Antibody recognition of a Thiocapsa acyl carrier protein

The target was an acyl carrier protein from Thiocapsa, or possibly one domain of it: MIKAVNIDTLSACIKELFPDAADVIIGSETLLDDIPGWDSMSAVNLQTYLATAFGVTTPEEMLSSETSVGEIIEQIRNG

The starting binder was an antibody Fv: VH: QVQLKQSGPGLVQPSQSLSITCTVSGFSITRDLVHWVRQSPGKGLEWLGVILGDGSTGYNTPFTSRLSINKDNSKSQVFFKMNSLQSNDTAIYYCARQEVNPEDLRYYWGQGTLVTVSA VL: DILLTQSPVILSVSPGERVSFSCRASQSVLFLLHWYQQRTNGSPRLLIKYIDELASGIPSRFSGSGSGTDFTLSINSVESEDIADYYCQQAFLLPWTFGAGTKLELK

Computed backbone of the complex, before any changes:
């Protein structure tokens, strides 16, 4: 079952992937580097999760520390 | 007609390296993920690592120093190499392709490669 | 790593009986819990994906259920071809982790 992605569903996903971010308010302008616990393995984990849960790919250059959550949503919506 | 065929040696001496090639027929591997999993009597099914469509890799922590996964998109081949094998690395090694598909989740498993590390 | 605990280790049943397999996760895996069948000398075969969705080609006698950390695979009328090992797997976090398996055998 493939789920629609939006700020609410991606924010919930990030909080499950990064327990130290449970109390962080995540909006479309939140950068990946602002998420507590983000590291180089985090990009592979997120890419794999997105492929499994949403059936989409994300280029590795889109998952840098400077990438915002909103930019990820736009990439997923465009396929 | 998606098939993953695995090749590689069956008997390995201690401290030697293991190389397995997983060949994917019927389509390209530019989008999909290829996971590697082994199965042994002592540890059961154990995830080893993954290579993504863009070539990024992730490895299970115990293997980060001795495992490398690479691929050749033009040949639809994924290469698994693990160094410094010991007897407890004896297992059946599988490649598993995860299709990236917004409509459904599909995994395709290779036939497995039995690897025996002599005592 | 997320620990998956399967029980029991062995299920012995008569043909036609209903059987259930248990899997408990050490933390939530959301909906990303899958079940595999493995026959002797075979590769793992995906049976159930996302807790309760039948994989392509899987007979309707198989079903999955659960939520949170407790999950169940069921066969409502066991057939001889169902003799195999059964594994749960979480695909929420890398590394993927698998249960130790439950062996199904016929009496």
């Amino acid at each position: 079952m493939i789920k629609a992605v939006n700020i609410d569903t991606l924010s919930a996903c990030i909080k499950e992937l990064f327990p130290d971010a449970a109390d962080v308010i995540i909006g479309s302008e939140t950068l990946l580097d602002d998420i507590p616990g983000w590291d180089s393995m985090s990009a592979v984990n997120l890419q794999t999760y997105l492929a499994t849960a949403f059936g989409v790919t994300t280029p590795e250059e889109m998952l840098s520390s400077e990438t915002s959550v909103g930019e990820i949503i736009e990439q997923i919506r465009n396929g | 007609q998606v098939q993953l065929k695995q090749s590689g040696p069956g008997l390995v001496q201690p401290s030697q390296s293991l190389s397995i090639t997983c060949t994917v027929s019927g389509f390209s591997i530019t989008r999909d993920l290829v996971h590697w999993v082994r199965q042994s009597p002592g540890k059961g099914l154990e995830w080893l690592g993954v290579i993504l469509g863009d070539g990024s890799t992730g490895y299970n922590t115990p293997f980060t120093s001795r495992l490398s996964i690479n691929k050749d998109n033009s040949k639809s081949q994924v290469f698994f190499k693990m160094n410094s094998l010991q007897s407890n690395d004896t297992a059946i090694y599988y490649c598993a392709r995860q299709e990236v598909n917004p409509e459904d989740l599909r995994y395709y498993w290779g036939q497995g490669t039995l690897v025996t590390v002599s005592a | 790593d997320i620990l998956l605990t399967q029980s029991p280790v062995i299920l012995s049943v008569s043909p036609g009986e209903r059987v259930s397999f248990s899997c408990r996760a050490s933390q939530s895996v959301l909906f990303l819990l899958h079940w595999y069948q493995q026959r002797t000398n075979g590769s793992p075969r995906l049976l159930i994906k996302y807790i309760d969705e039948l994989a392509s080609g899987i007979p309707s006698r198989f079903s999955g259920s659960g939520s949170g950390t407790d999950f169940t695979l069921s066969i409502n009328s066991v057939e001889s071809e169902d003799i195999a090992d059964y594994y749960c797997q979480q695909a929420f976090l890398l590394p993927w982790t698998f249960g130790a398996g439950t062996k199904l055998e016929l009496k």

Residues are numbered sequentially along each chain, not by an antibody convention. The site centered on the target's helical stretch from M41 to F54, flanked by M1 to K3, E16 and L17, and G55 to E60. The heavy chain lay mainly along Q47 to E60, while the light chain covered the N-terminal residues, E16, L17 and the helix around N45 and Y49. All structures and effects described here are unverified predictions from a structural model. Each variant was compared with its parent, the best design up to that point.

With heavy T57→I and P102→Y installed, the binder was predicted to be about equivalent. Heavy 57 only grazed the target's V44 with either side chain. The tyrosine in CDR-H3 turned faint contacts into packing against the target's I2 and a main-chain hydrogen bond with G55, yet the pair brought no net gain and was not kept.

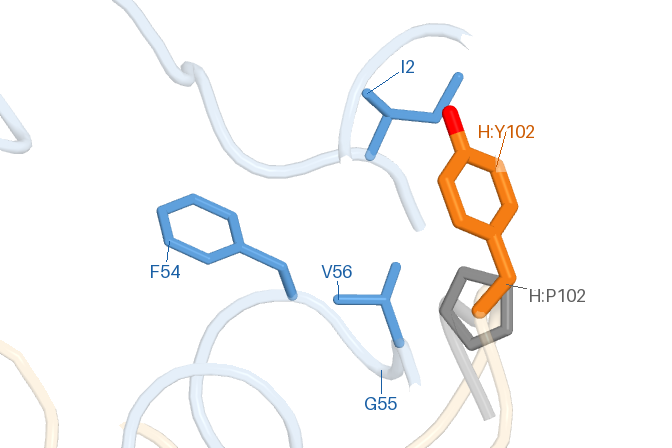
Heavy P102→Y near target I2, F54, G55 and V56, with the old side chain gray, the new one orange and target residues blue. These views use one predicted model apiece and draw its polar contacts as dashes; the text goes by what most predictions agree on, which may be fewer bonds.

Light L30→F with L94→I gave an equally effective binder in the model, in a shifted pose. F30, in CDR-L1, reached the target's D8 and T9. In CDR-L3, L94 had lain against M41, V44, N45 and T48, whereas I94 met Y49 and T52, its backbone hydrogen bond moving from N45 to Y49. Heavy L52 and D54 lost their hold on Q47. Contacts had apparently been traded evenly, and the parent stayed.

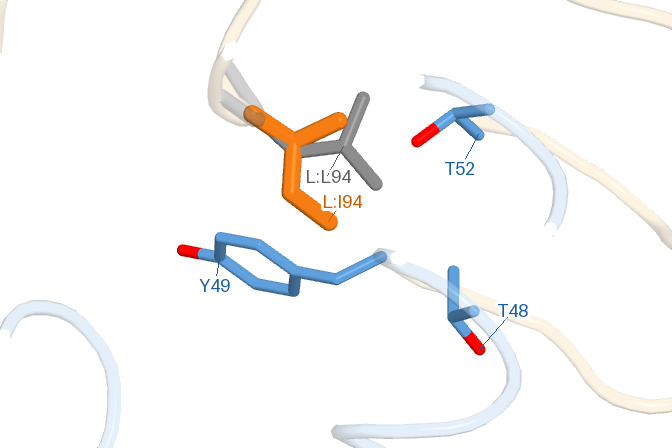
Light L94→I with target T48, Y49 and T52, the old binder superimposed on the new pose.

The computed effect of heavy Y107→R with light L32→Y was strongly unfavorable, and no reliable complex emerged. Y107 had only brushed the target's T52, while L32 had rested against Y49. A larger ring at light 32 may have crowded the helix, or the new charge may have disturbed CDR-H3.

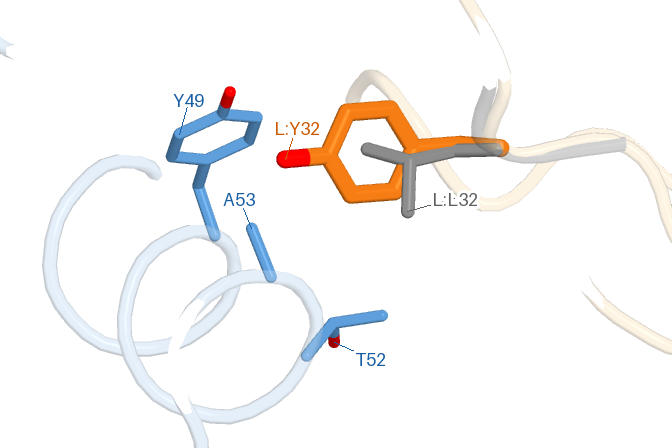
Light L32→Y, overlaid on the parent's pose, with target Y49, T52 and A53.

With heavy V100→N and light F31→Y, the binder was predicted to be far inferior and could not be placed with confidence. V100 had covered the target's G55, V56 and T57, and F31 had lain against K3 and A53. Both edits added polar groups to nonpolar contacts, where they may have shed water without finding a partner.

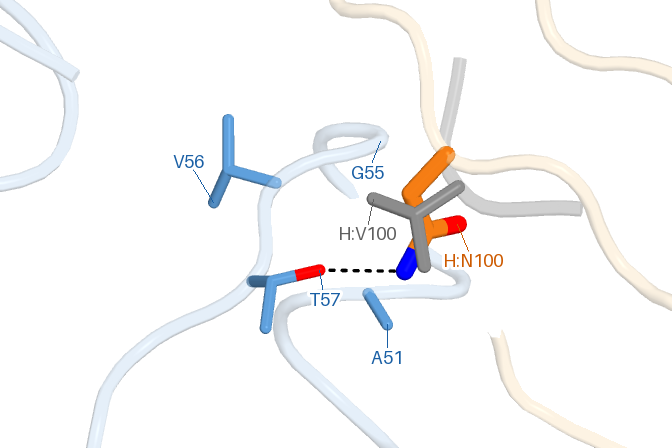
Heavy V100→N beside target A51, G55, V56 and T57.

Heavy L52→F with light L94→T was predicted to bind more strongly. In CDR-H2, the leucine had touched the target's Q47, but the ring spanned V44, Q47 and T48. T94 gave up packing with M41 and V44, kept T48 and the backbone bond to N45, and added a side-chain hydrogen bond to N45. Broader coverage and a well-matched hydroxyl plausibly outweighed the loss of hydrogen bonds from heavy D54 to Q47 and heavy S56 to E60. Both edits were carried forward.

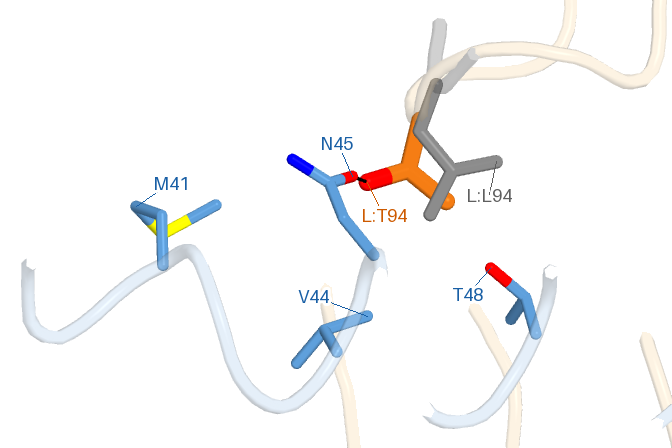
Light L94→T among target M41, V44, N45 and T48.

Heavy Y59→S with light L30→R was computed to be favorable. Heavy 59 went from no steady contact to a glancing one with the target's M41. R30 retained the leucine's contact with E16 and added a hydrogen bond to Y49, and its positive charge may have suited that acidic neighborhood. Light W96 also gained contact with T48 as heavy F52 lost it. This variant became the parent, although neither edit could be credited alone.

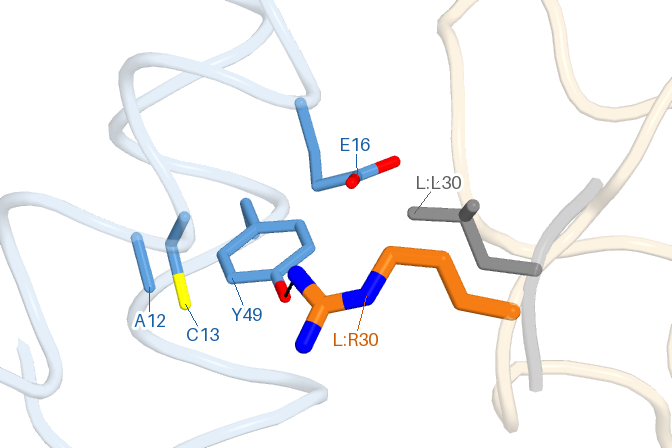
Light L30→R near target A12, C13, E16 and Y49.

With heavy F52→Y and D54→A installed, the modelled binder was much poorer. Y52 still touched the target's Q47 and formed hydrogen bonds to T48 and the backbone of V44. However, D54 had lain against P59 and bonded to the backbone of E60, and alanine did neither. Relieving the like-charge approach to E60 apparently did not repay that loss, or the cost of burying a hydroxyl.

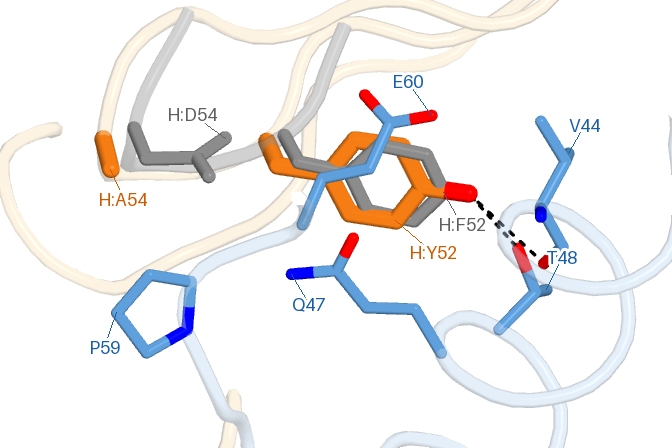
Heavy F52→Y and D54→A with target V44, Q47, T48, P59 and E60.

Heavy G58→S with N101→L yielded a far weaker predicted binder, with no dependable pose. G58 had been just within reach of the target's V44, and N101 had made a main-chain hydrogen bond with G55. Leucine could in principle make the same bond, so the contacts did not explain the result; altered loop shape was one possibility.

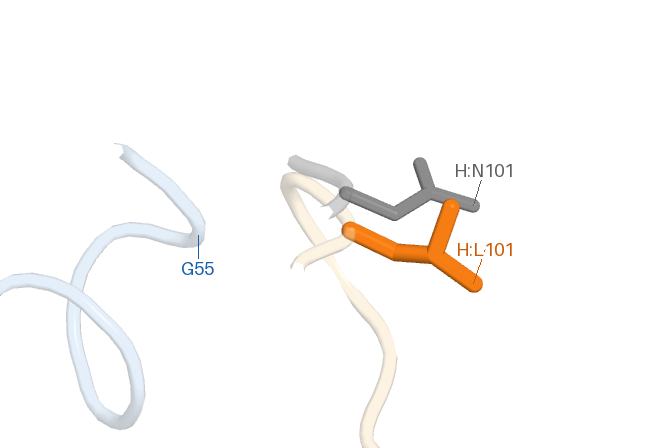
Heavy N101→L beside target G55.

The predicted effect of heavy G58→F with light Y50→F was favorable. F58 turned a marginal approach to the target's V44 into real packing. In CDR-L2, Y50 had touched M1 and bonded to the backbone of T52, whereas F50 lost that bond but nestled among M1, I2, T52 and A53. Heavy F52 regained T48, and light L32 met T52. Both sites seemed to suit plain aromatic rings, and both edits were retained.

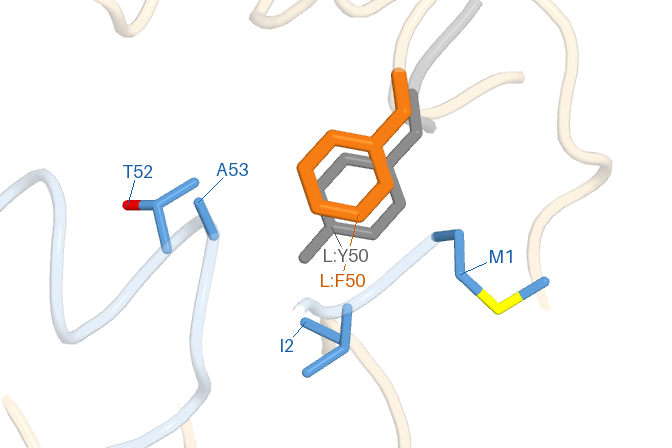
Light Y50→F among target M1, I2, T52 and A53.

With heavy R31→S and E103→R, the binder was expected to be markedly inferior. R31, in CDR-H1, had only skimmed the target's T57 and G79, and serine still skimmed T57. E103 had brushed I2, while arginine found no steady partner. These small changes explained little, but heavy F52 lost V44, heavy D54 lost P59 and light F50 lost A53, suggesting a wider loosening.

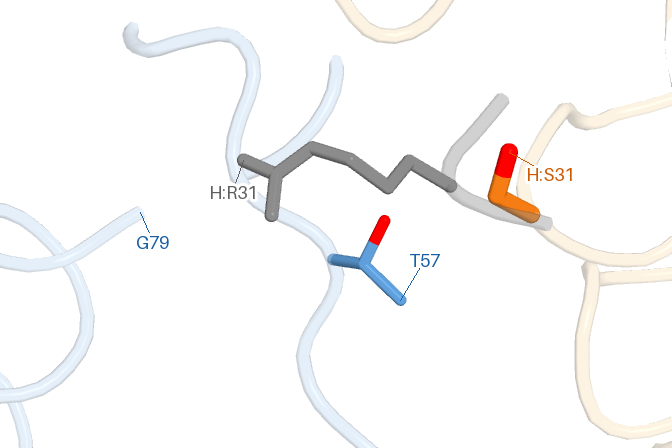
Heavy R31→S near target T57 and G79.

Heavy Q98→I with D104→W was predicted to bind far more weakly, and its placement was uncertain. Q98 had hydrogen-bonded to the target's T52, which an isoleucine side chain cannot do. D104 had made only slight contact with I2, and a bulky indole there may have reshaped CDR-H3.

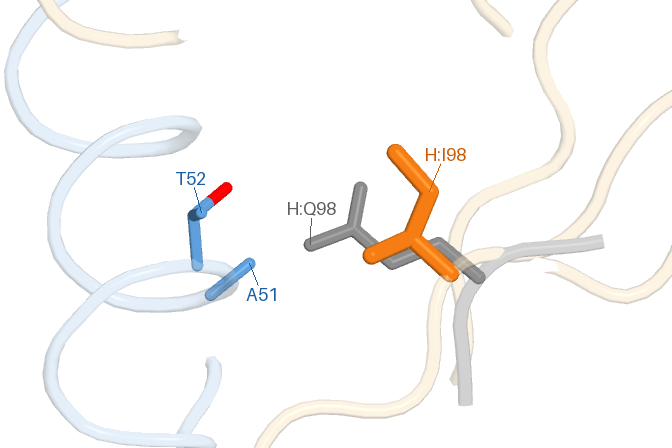
Heavy Q98→I, overlaid on the parent's pose, with target A51 and T52.

Light F50→Y with T94→L, which restored two starting residues, was computed to be highly unfavorable. Y50 recovered its bond to the backbone of the target's T52 but kept only M1 as a packing partner. L94 touched T48 and held the backbone bond to N45, without the side-chain bond. This supported the earlier choices at these positions, though not their separate shares.

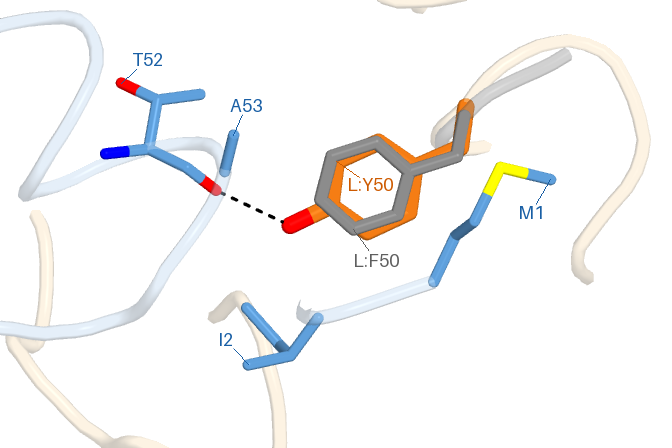
Light F50→Y with target M1, I2, T52 and A53.

With heavy R31→I and D104→L installed, the model indicated a far inferior binder and found no trustworthy arrangement. The original residues had only fringe contacts, R31 with the target's T57 and G79, and D104 with I2. Their charges may have mattered for solvation or loop shape in ways the contacts did not show.

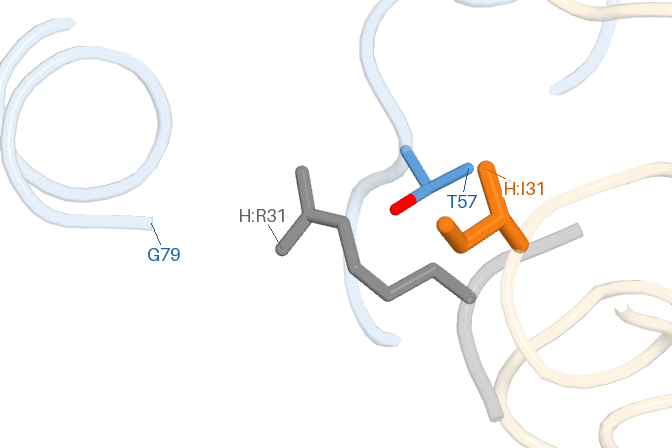
Heavy R31→I near target T57 and G79.

Light F50→L with E53→Y gave a much weaker predicted binder. L50 reached only the target's M1, abandoning I2, T52 and A53. Y53 still lay against M1 but lacked the glutamate's hydrogen bond to its backbone. Heavy Q98 also lost its bond to T52. Hydrophobicity alone seemed insufficient at light 50, although the second edit may have contributed.

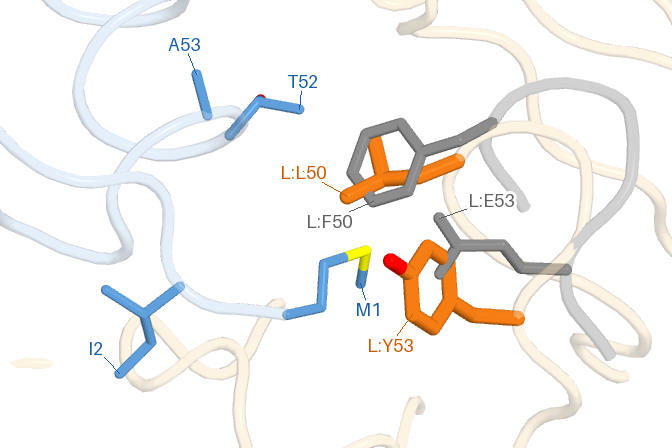
Light F50→L and E53→Y with target M1, I2, T52 and A53.

The modelled effect of light F31→M with F92→Y was strongly unfavorable, leaving no credible pose. F31 had rested on the target's K3 and A53, and F92 on E16, L17 and Y49. A flexible methionine may have matched the first surface poorly, or the added hydroxyl may have found no room at the second.

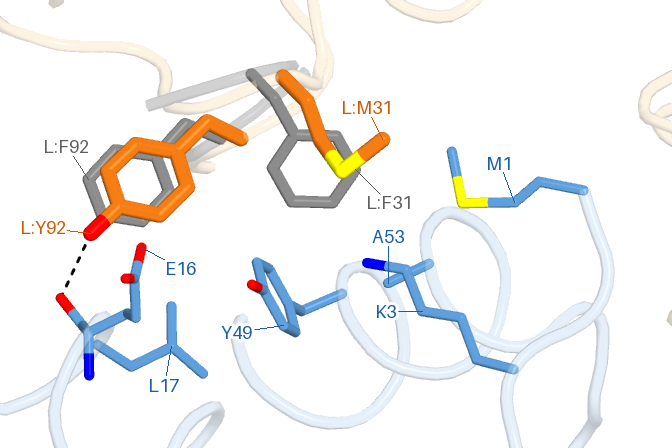
Light F92→Y and F31→M with target M1, K3, E16, L17, Y49 and A53.

The best design overall carried heavy L52→F, G58→F and Y59→S with light L30→R, Y50→F and L94→T. It was predicted to be far better than the start, with a confidently modelled interface: VH: QVQLKQSGPGLVQPSQSLSITCTVSGFSITRDLVHWVRQSPGKGLEWLGVIFGDGSTFSNTPFTSRLSINKDNSKSQVFFKMNSLQSNDTAIYYCARQEVNPEDLRYYWGQGTLVTVSA VL: DILLTQSPVILSVSPGERVSFSCRASQSVRFLLHWYQQRTNGSPRLLIKFIDELASGIPSRFSGSGSGTDFTLSINSVESEDIADYYCQQAFLTPWTFGAGTKLELK

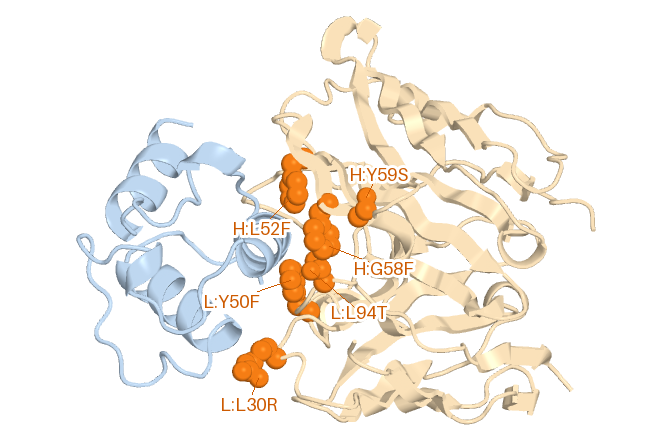
The final complex, with the target pale blue, the binder pale orange and side chains that differ from the start as orange spheres.

For this target, the predictions favored nonpolar cover along the central helix and N-terminus. Phenylalanine suited heavy 52 and 58, over the target's V44 to T48, and light 50, among M1, I2, T52 and A53. Light F31, L32 and F92 and heavy V100 completed that cover. Polar groups were favored where they had specific partners: light T94 with the target's N45, heavy Q98 with T52, and heavy D54 and light E53 with the backbones of E60 and M1. The main chain of heavy N101 held G55, and light R30 lay beside E16.

The predictions disfavored every variant that put tyrosine in place of an interface phenylalanine, even when it gained hydrogen bonds. They also disfavored variants that removed the polar anchors or replaced the charged fringe residues heavy R31, E103 and D104. Because all edits came in pairs, these preferences are inferences about individual positions.